Researcher: What is the target?

Modeller: A GWxTD domain-containing protein from a Gemmatimonadota bacterium, possibly just one domain. The site is largely loops, with contributions from helices and strands.

Researcher: The target sequence is: MKQRVARALLVLSALSRAAAAQRQVSQVRDRFADLPEARLDSLYGPLLYLMHPDERGVYPALSVSGKRDYLRRFWARRDPSPTTPQNEVEDGFYARVSEANRRFHEGGAGAIPGWRTDRGRIFISYGPPDDVLSRPQLGPTLPYEVWKYTRGRGRTVRKFCFVDLTRFGNYVLVYAADAAEASQPSWRQLLGREAYEQVLRF

The starting nanobody is: QVQLQESGGGLVQAGGSLRLSCAGSGRISDIRIAAWFRQAPGKEREFVSSISLTEGSTVYRDSVKGRFTIARDNAANAVYLQMNSLKPEDTAVYYCAAYDRMERVLYWGQGTQVTVSS

Predicted complex (target, then binder):
Amino acid sequence: MKQRVARALLVLSALSRAAAAQRQVSQVRDRFADLPEARLDSLYGPLLYLMHPDERGVYPALSVSGKRDYLRRFWARRDPSPTTPQNEVEDGFYARVSEANRRFHEGGAGAIPGWRTDRGRIFISYGPPDDVLSRPQLGPTLPYEVWKYTRGRGRTVRKFCFVDLTRFGNYVLVYAADAAEASQPSWRQLLGREAYEQVLRF
Amino acid sequence: QVQLQESGGGLVQAGGSLRLSCAGSGRISDIRIAAWFRQAPGKEREFVSSISLTEGSTVYRDSVKGRFTIARDNAANAVYLQMNSLKPEDTAVYYCAAYDRMERVLYWGQGTQVTVSS
Repeated sequence: MKQRVARALLVLSALSRAAAAQRQVSQVRDRFADLPEARLDSLYGPLLYLMHPDERGVYPALSVSGKRDYLRRFWARRDPSPTTPQNEVEDGFYARVSEANRRFHEGGAGAIPGWRTDRGRIFISYGPPDDVLSRPQLGPTLPYEVWKYTRGRGRTVRKFCFVDLTRFGNYVLVYAADAAEASQPSWRQLLGREAYEQVLRF
Repeated sequence: QVQLQESGGGLVQAGGSLRLSCAGSGRISDIRIAAWFRQAPGKEREFVSSISLTEGSTVYRDSVKGRFTIARDNAANAVYLQMNSLKPEDTAVYYCAAYDRMERVLYWGQGTQVTVSS
């Protein structure tokens, strides 16, 4: 009697853990299942940072099921390990989107989601910086941040400077040491001599 | 392309008023932020005021708050800066700036001189 009950409890406990593990894997693998259109659209928006210009324009006209299938295929084409349930590139990308939305949203009540801001865009594209110079105080210079990315040996340091154009947390990318991003033509004038020299030294 | 043109600068006595205008032309539909900056001779450019063209919220440098008012005129595709109770330390070239988030370009006008005599 007691031995049969103990084995049944062990089996039920193992099945509960297996069911929980299966749900976890299914949830990660099928991130687009059962999402309403607004949630699919929010997962689509940041993909514009990965798309070639020729890839744009198809998604908005699709049905909800078509949008879901589009997102699944988009990531399937970019899966480095197609024989596993995890797509590490997809997971990494959306982790950066989530972090950008949490840290870099702008405007009252988060009116500008973080992935749409300049800091959010750079964070999603390049990940967390290796070092940050922050000058949040207003003086003769606008508040600014410099994000620095160090790479393997023999590579130039990648840097981005963001200026709080409105003094209310609206950071605009004004300087970039990266061919994919352009600097604003008057970024040195905008910062002033002391600040741009600090950006260059950093 | 966006072009910004400032107007309304000039010479005024301390305590007087001026109204600066910044008229935008070209592809301005993607402009979401407009701002005024100023630069006195031998000094660096400094922020004066800004407005969100989406939400209408405004921000002012502390030294001008209560004296200066930024507002938009959607019919004229313009932003203005009403400057009251002017002081000699307000003497500068005033620049308007606008950020196009879609093109990722910060546009500047050519500037307008404001001189406040004591």

Modeller: Numbering runs sequentially along each chain, not by an antibody scheme. Every structure and binding outcome here is computed, not measured. Mutations are always in the nanobody, and the parent sequence is the best design so far.

Researcher: Take S50R with V105P. In CDR2, S50 rests against target T166; in CDR3, V105 grazes target Q184. Is this mutant predicted to bind less well than the parent sequence?

Modeller: Yes, far less well, with no reliable pose. Arginine may crowd T166, or proline may distort CDR3.

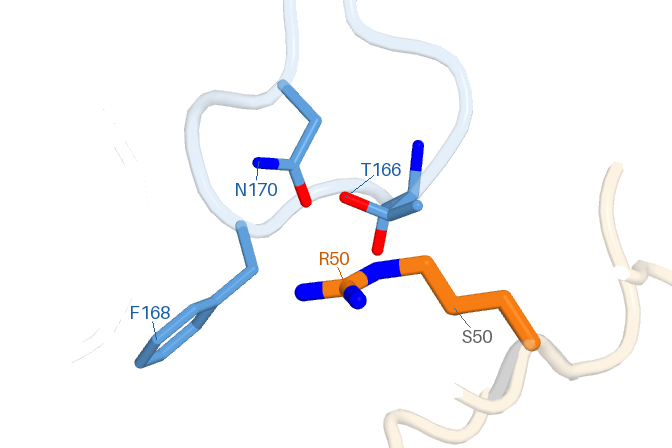
S50R overlaid on the earlier pose near T166, F168 and N170, with the old side chain gray, the new orange and target residues blue. Throughout, dashed lines are the polar contacts of just the one model drawn; a bond that most other predictions lack is treated as absent in the text.

Researcher: In CDR3, R104 lies against the target's likewise positive R121, and both R104 and L106 make backbone hydrogen bonds to target Q184. Would R104Q with L106Y be predicted to bind better or worse?

Modeller: Much worse, without a dependable pose. Either mutation could unsettle the stretch holding Q184.

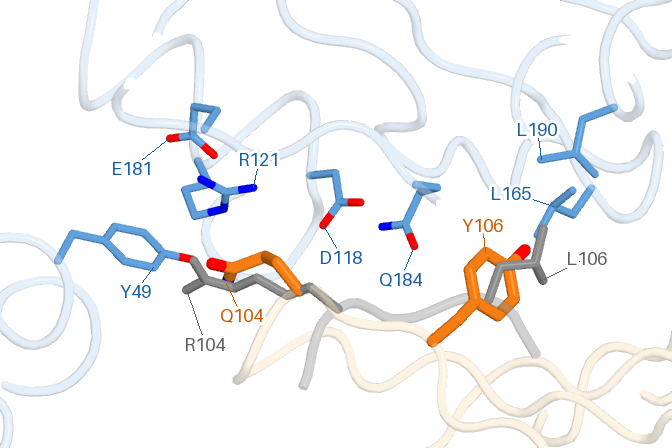
R104Q and L106Y near target R121, Q184 and L190.

Researcher: R104F alone removes that positive charge beside target R121. Does it retain less predicted affinity?

Modeller: Yes, less. The ring contacts target Y49, D118 and R121, but the Q184 hydrogen bond disappears. Arginine apparently offers something that outweighs the repulsion.

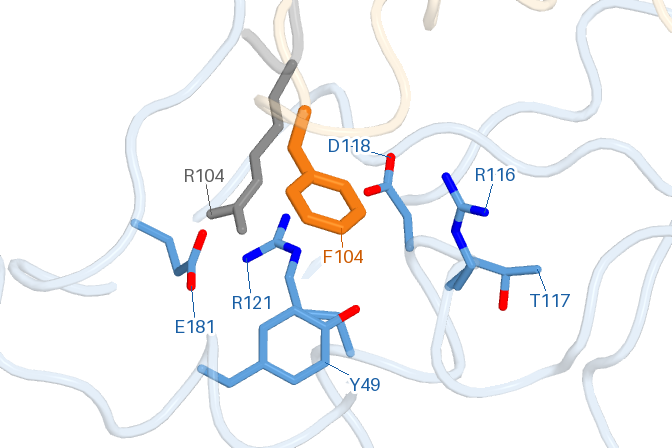
R104F near target Y49, D118 and R121.

Researcher: CDR3's R101 forms a salt bridge with target E106, while L106 leans on target Q184. How do the predictions categorise R101Y with L106G?

Modeller: Strongly affinity-reducing, with no trustworthy pose. Tyrosine cannot form a salt bridge, and glycine gives up leucine's packing; either might matter.

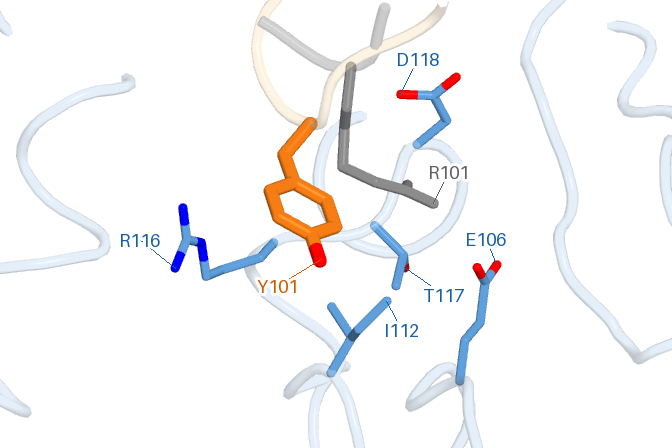
R101Y near target E106, I112 and R116.

Researcher: CDR3's Y99 hydrogen-bonds to target D118 and packs against V172. Is Y99M, with R101N at the salt bridge, predicted to be better, worse or the same?

Modeller: Far worse, and the placement is uncertain. Losing both the hydroxyl and the charge may remove two polar anchors.

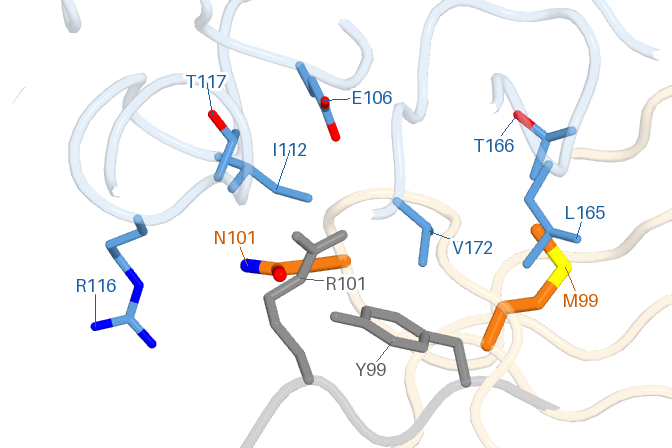
Y99M and R101N overlaid on the earlier pose near target E106 and V172.

Researcher: CDR2's V59 touches target R167 and F168. Is V59T, with Y99N opposite target D118, expected to bind less well?

Modeller: Yes, less well, with no convincing pose. Both mutations reduce nonpolar surface, but their effects cannot be separated.

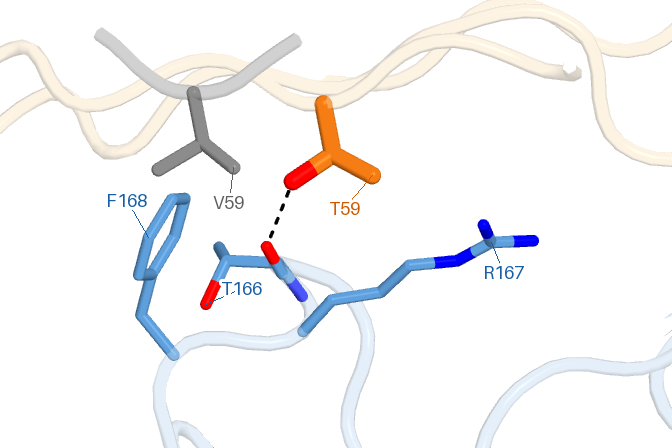
V59T near target T166, R167 and F168.

Researcher: CDR2's E55 just brushes target G108 and A111. Would E55M, with L106S beside target Q184, be modelled as better or worse?

Modeller: Much worse, and no clear pose emerges. Serine may be too small to replace leucine, though E55M could contribute.

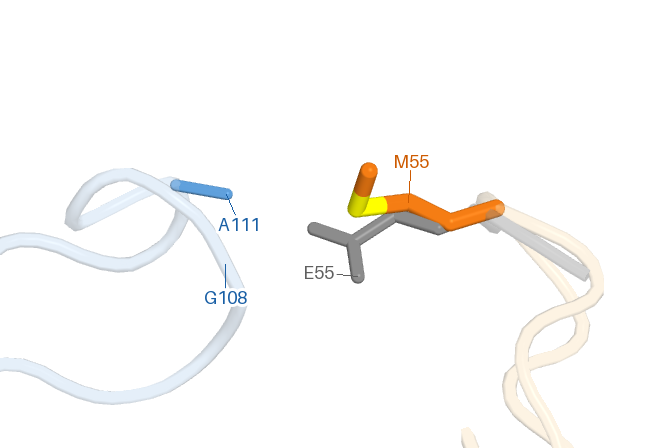
E55M overlaid on the earlier pose near target G108 and A111.

Researcher: E55Y with V105P changes two residues with only glancing contacts, to target G108 and A111 and to Q184 respectively. Does it retain less predicted affinity?

Modeller: Yes, far less, without a reliable pose. Such light contacts don't explain it. Both V105P mutants fare badly, so backbone strain is plausible but unproven.

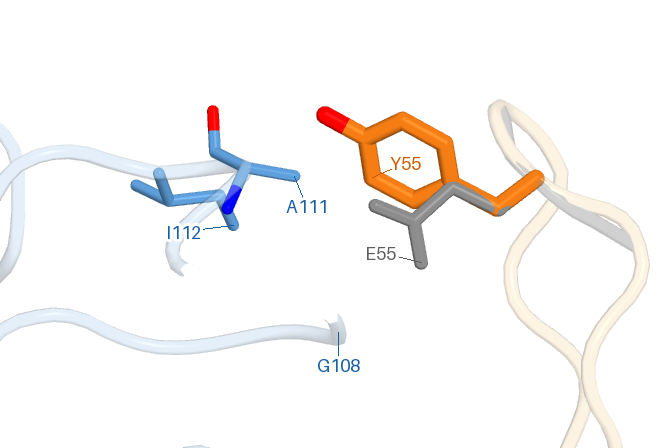
E55Y overlaid on the earlier pose near target G108, A111 and I112.

Researcher: Categorise the predicted effect of Y99Q with L106D, at the residues touching target D118, V172 and Q184.

Modeller: Strongly affinity-reducing, with the pose unresolved. Glutamine lacks the ring, and aspartate may put a charge too near the target's hydrophobic side chains.

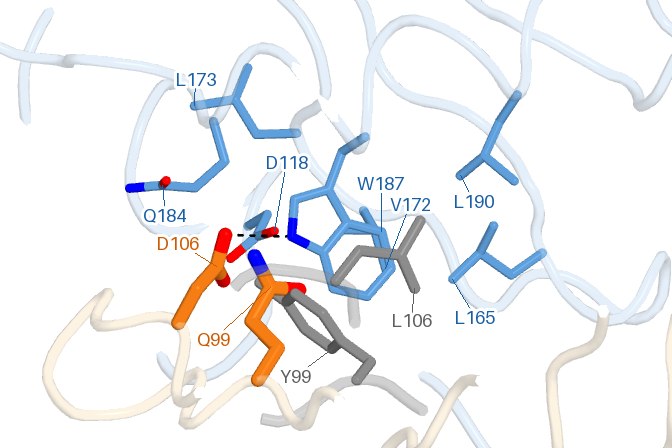
Y99Q and L106D near target D118, V172, Q184 and L190.

Researcher: Is R104L, at the residue facing target R121, computed to be better, worse or the same?

Modeller: Far worse, with no credible pose. Together with R104F, this suggests that hydrophobic groups cannot replace arginine's long, polar side chain here.

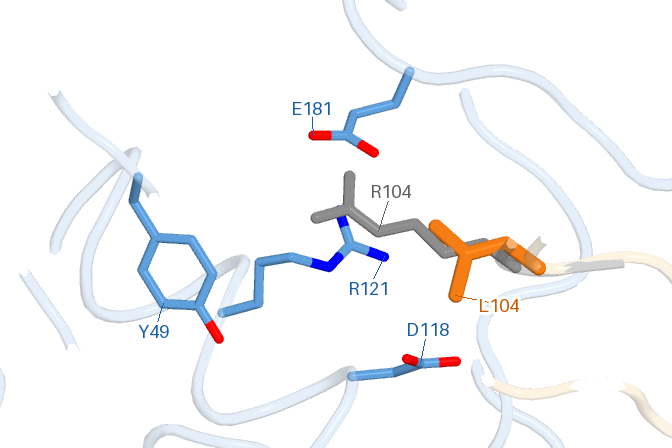
R104L near target Y49, D118, R121 and E181.

Researcher: Y99I alone replaces the ring contacting target D118 and V172. Is it predicted to bind less well?

Modeller: Yes, less well. The nanobody adopts another pose, with I99 against target P60. Tyrosine's ring and hydroxyl probably help fix the original orientation.

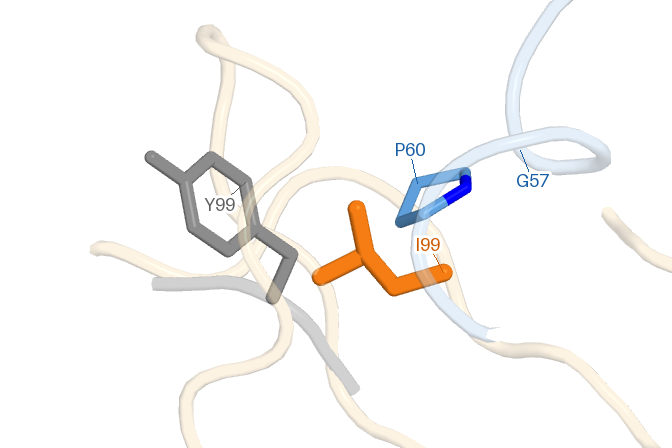
Y99I near target G57 and P60, with the old binder overlaid on the new pose.

Researcher: CDR2's T54 has no consistent contact, while L106 sits against target Q184. Would T54I with L106I be predicted to bind better or worse?

Modeller: Better, so both mutations enter the parent sequence. I106 keeps the Q184 contacts and adds target L190, while I54 skims target G110. Extra hydrophobic packing may help, though neither mutation is isolated. Nanobody R101 now sits near the target's positive R116.

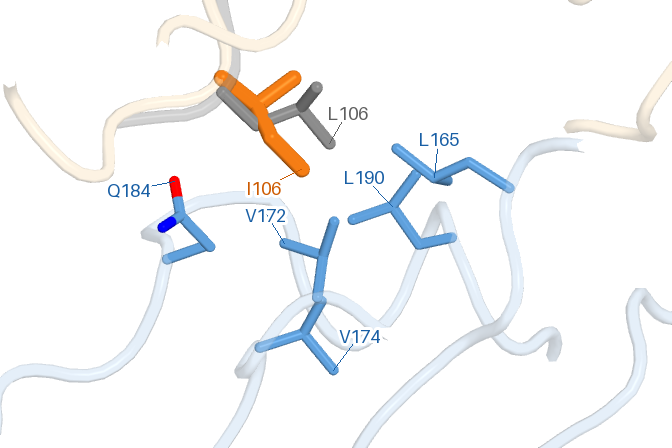
L106I near target V172, Q184 and L190.

Researcher: Here R101 also touches target I112 and hydrogen-bonds to R116's backbone, while CDR3's M102 grazes R116. Does R101Y with M102G retain less predicted affinity?

Modeller: No, it holds more, and both are kept. Y101 hydrogen-bonds to target E106 and N170 and packs against I112 and T117; G102 makes no lasting contact. Nanobody D30 gains a salt bridge with R116, which nanobody R32 also approaches, and some framework contacts shift. Trading repulsion for a polar ring may help. R101Y's earlier poor showing could reflect L106G or the different background.

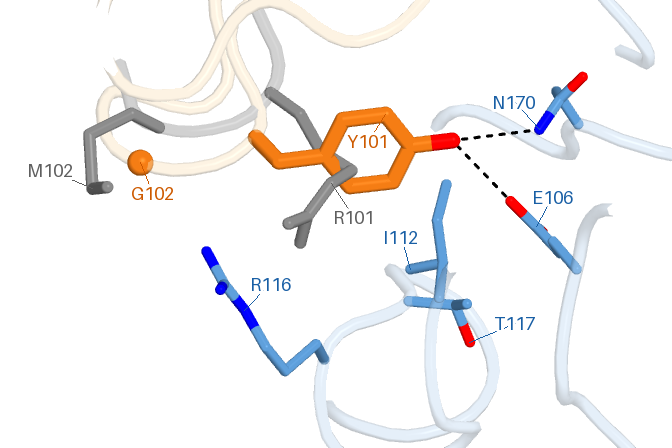
R101Y and M102G near target E106, I112, R116 and N170.

Researcher: CDR1's R32 lies on target I112 near R116, and R104 still faces target R121. How do the predictions categorise R32D with R104N?

Modeller: Strongly affinity-reducing, without a dependable pose, despite removing two like-charge pairings. The other R104 mutants make R104N a suspect, but aspartate may also suit I112 poorly.

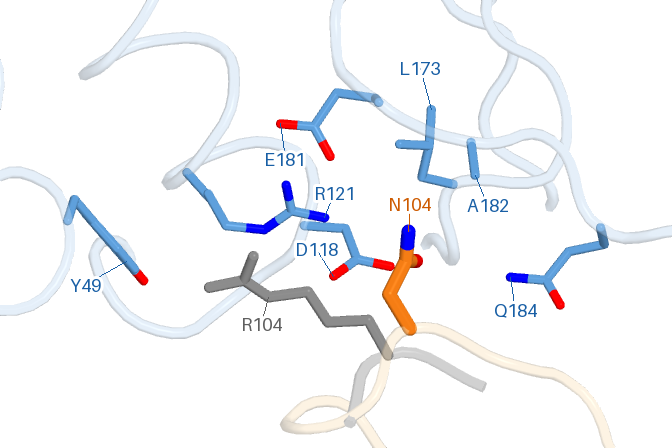
R104N near target D118, R121 and Q184.

Researcher: Is R32Y alone, at that contact with target I112 and R116, predicted to be better, worse or the same?

Modeller: Better, and it is kept. Y32 still packs against I112 and now hydrogen-bonds to R116, probably turning a repulsion into an attraction.

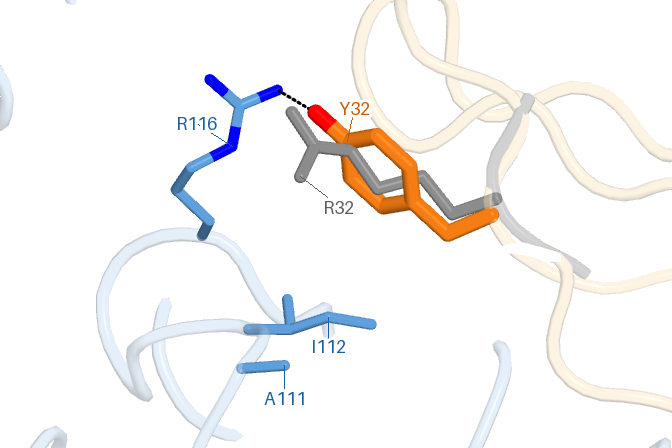
R32Y near target A111, I112 and R116.

Researcher: Which design is best overall?

Modeller: The one carrying R32Y, T54I, R101Y, M102G and L106I. It is predicted to bind far better than the start, with a confidently modelled interface.

Its sequence is: QVQLQESGGGLVQAGGSLRLSCAGSGRISDIYIAAWFRQAPGKEREFVSSISLIEGSTVYRDSVKGRFTIARDNAANAVYLQMNSLKPEDTAVYYCAAYDYGERVIYWGQGTQVTVSS

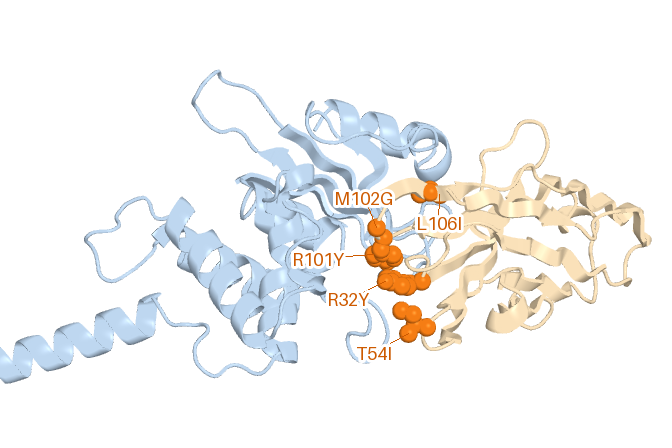
The final complex, target pale blue and nanobody pale orange, with changed side chains as orange spheres.

Researcher: What does this target want from a binder?

Modeller: The predictions favor tyrosines that both pack and hydrogen-bond: Y99 at target D118 and V172, Y101 at E106, N170 and I112, and Y32 at I112 and R116. They favor an acidic D30 opposite target R116, arginine at 104, and a branched hydrophobic residue at 106, whose backbone holds target Q184.

Hydrophobic nanobody residues complete the modelled interface: framework F37, F47 and W108 cover target L142 and L190, I54 meets A111 and I112, and V59 meets R167 and F168.

The predictions argue against replacing Y99 or R104, or placing positive charge beside target R116. More tentatively, since these appear only in paired mutations, they disfavor arginine at 50, proline at 105, and tiny, polar or aromatic residues at 106.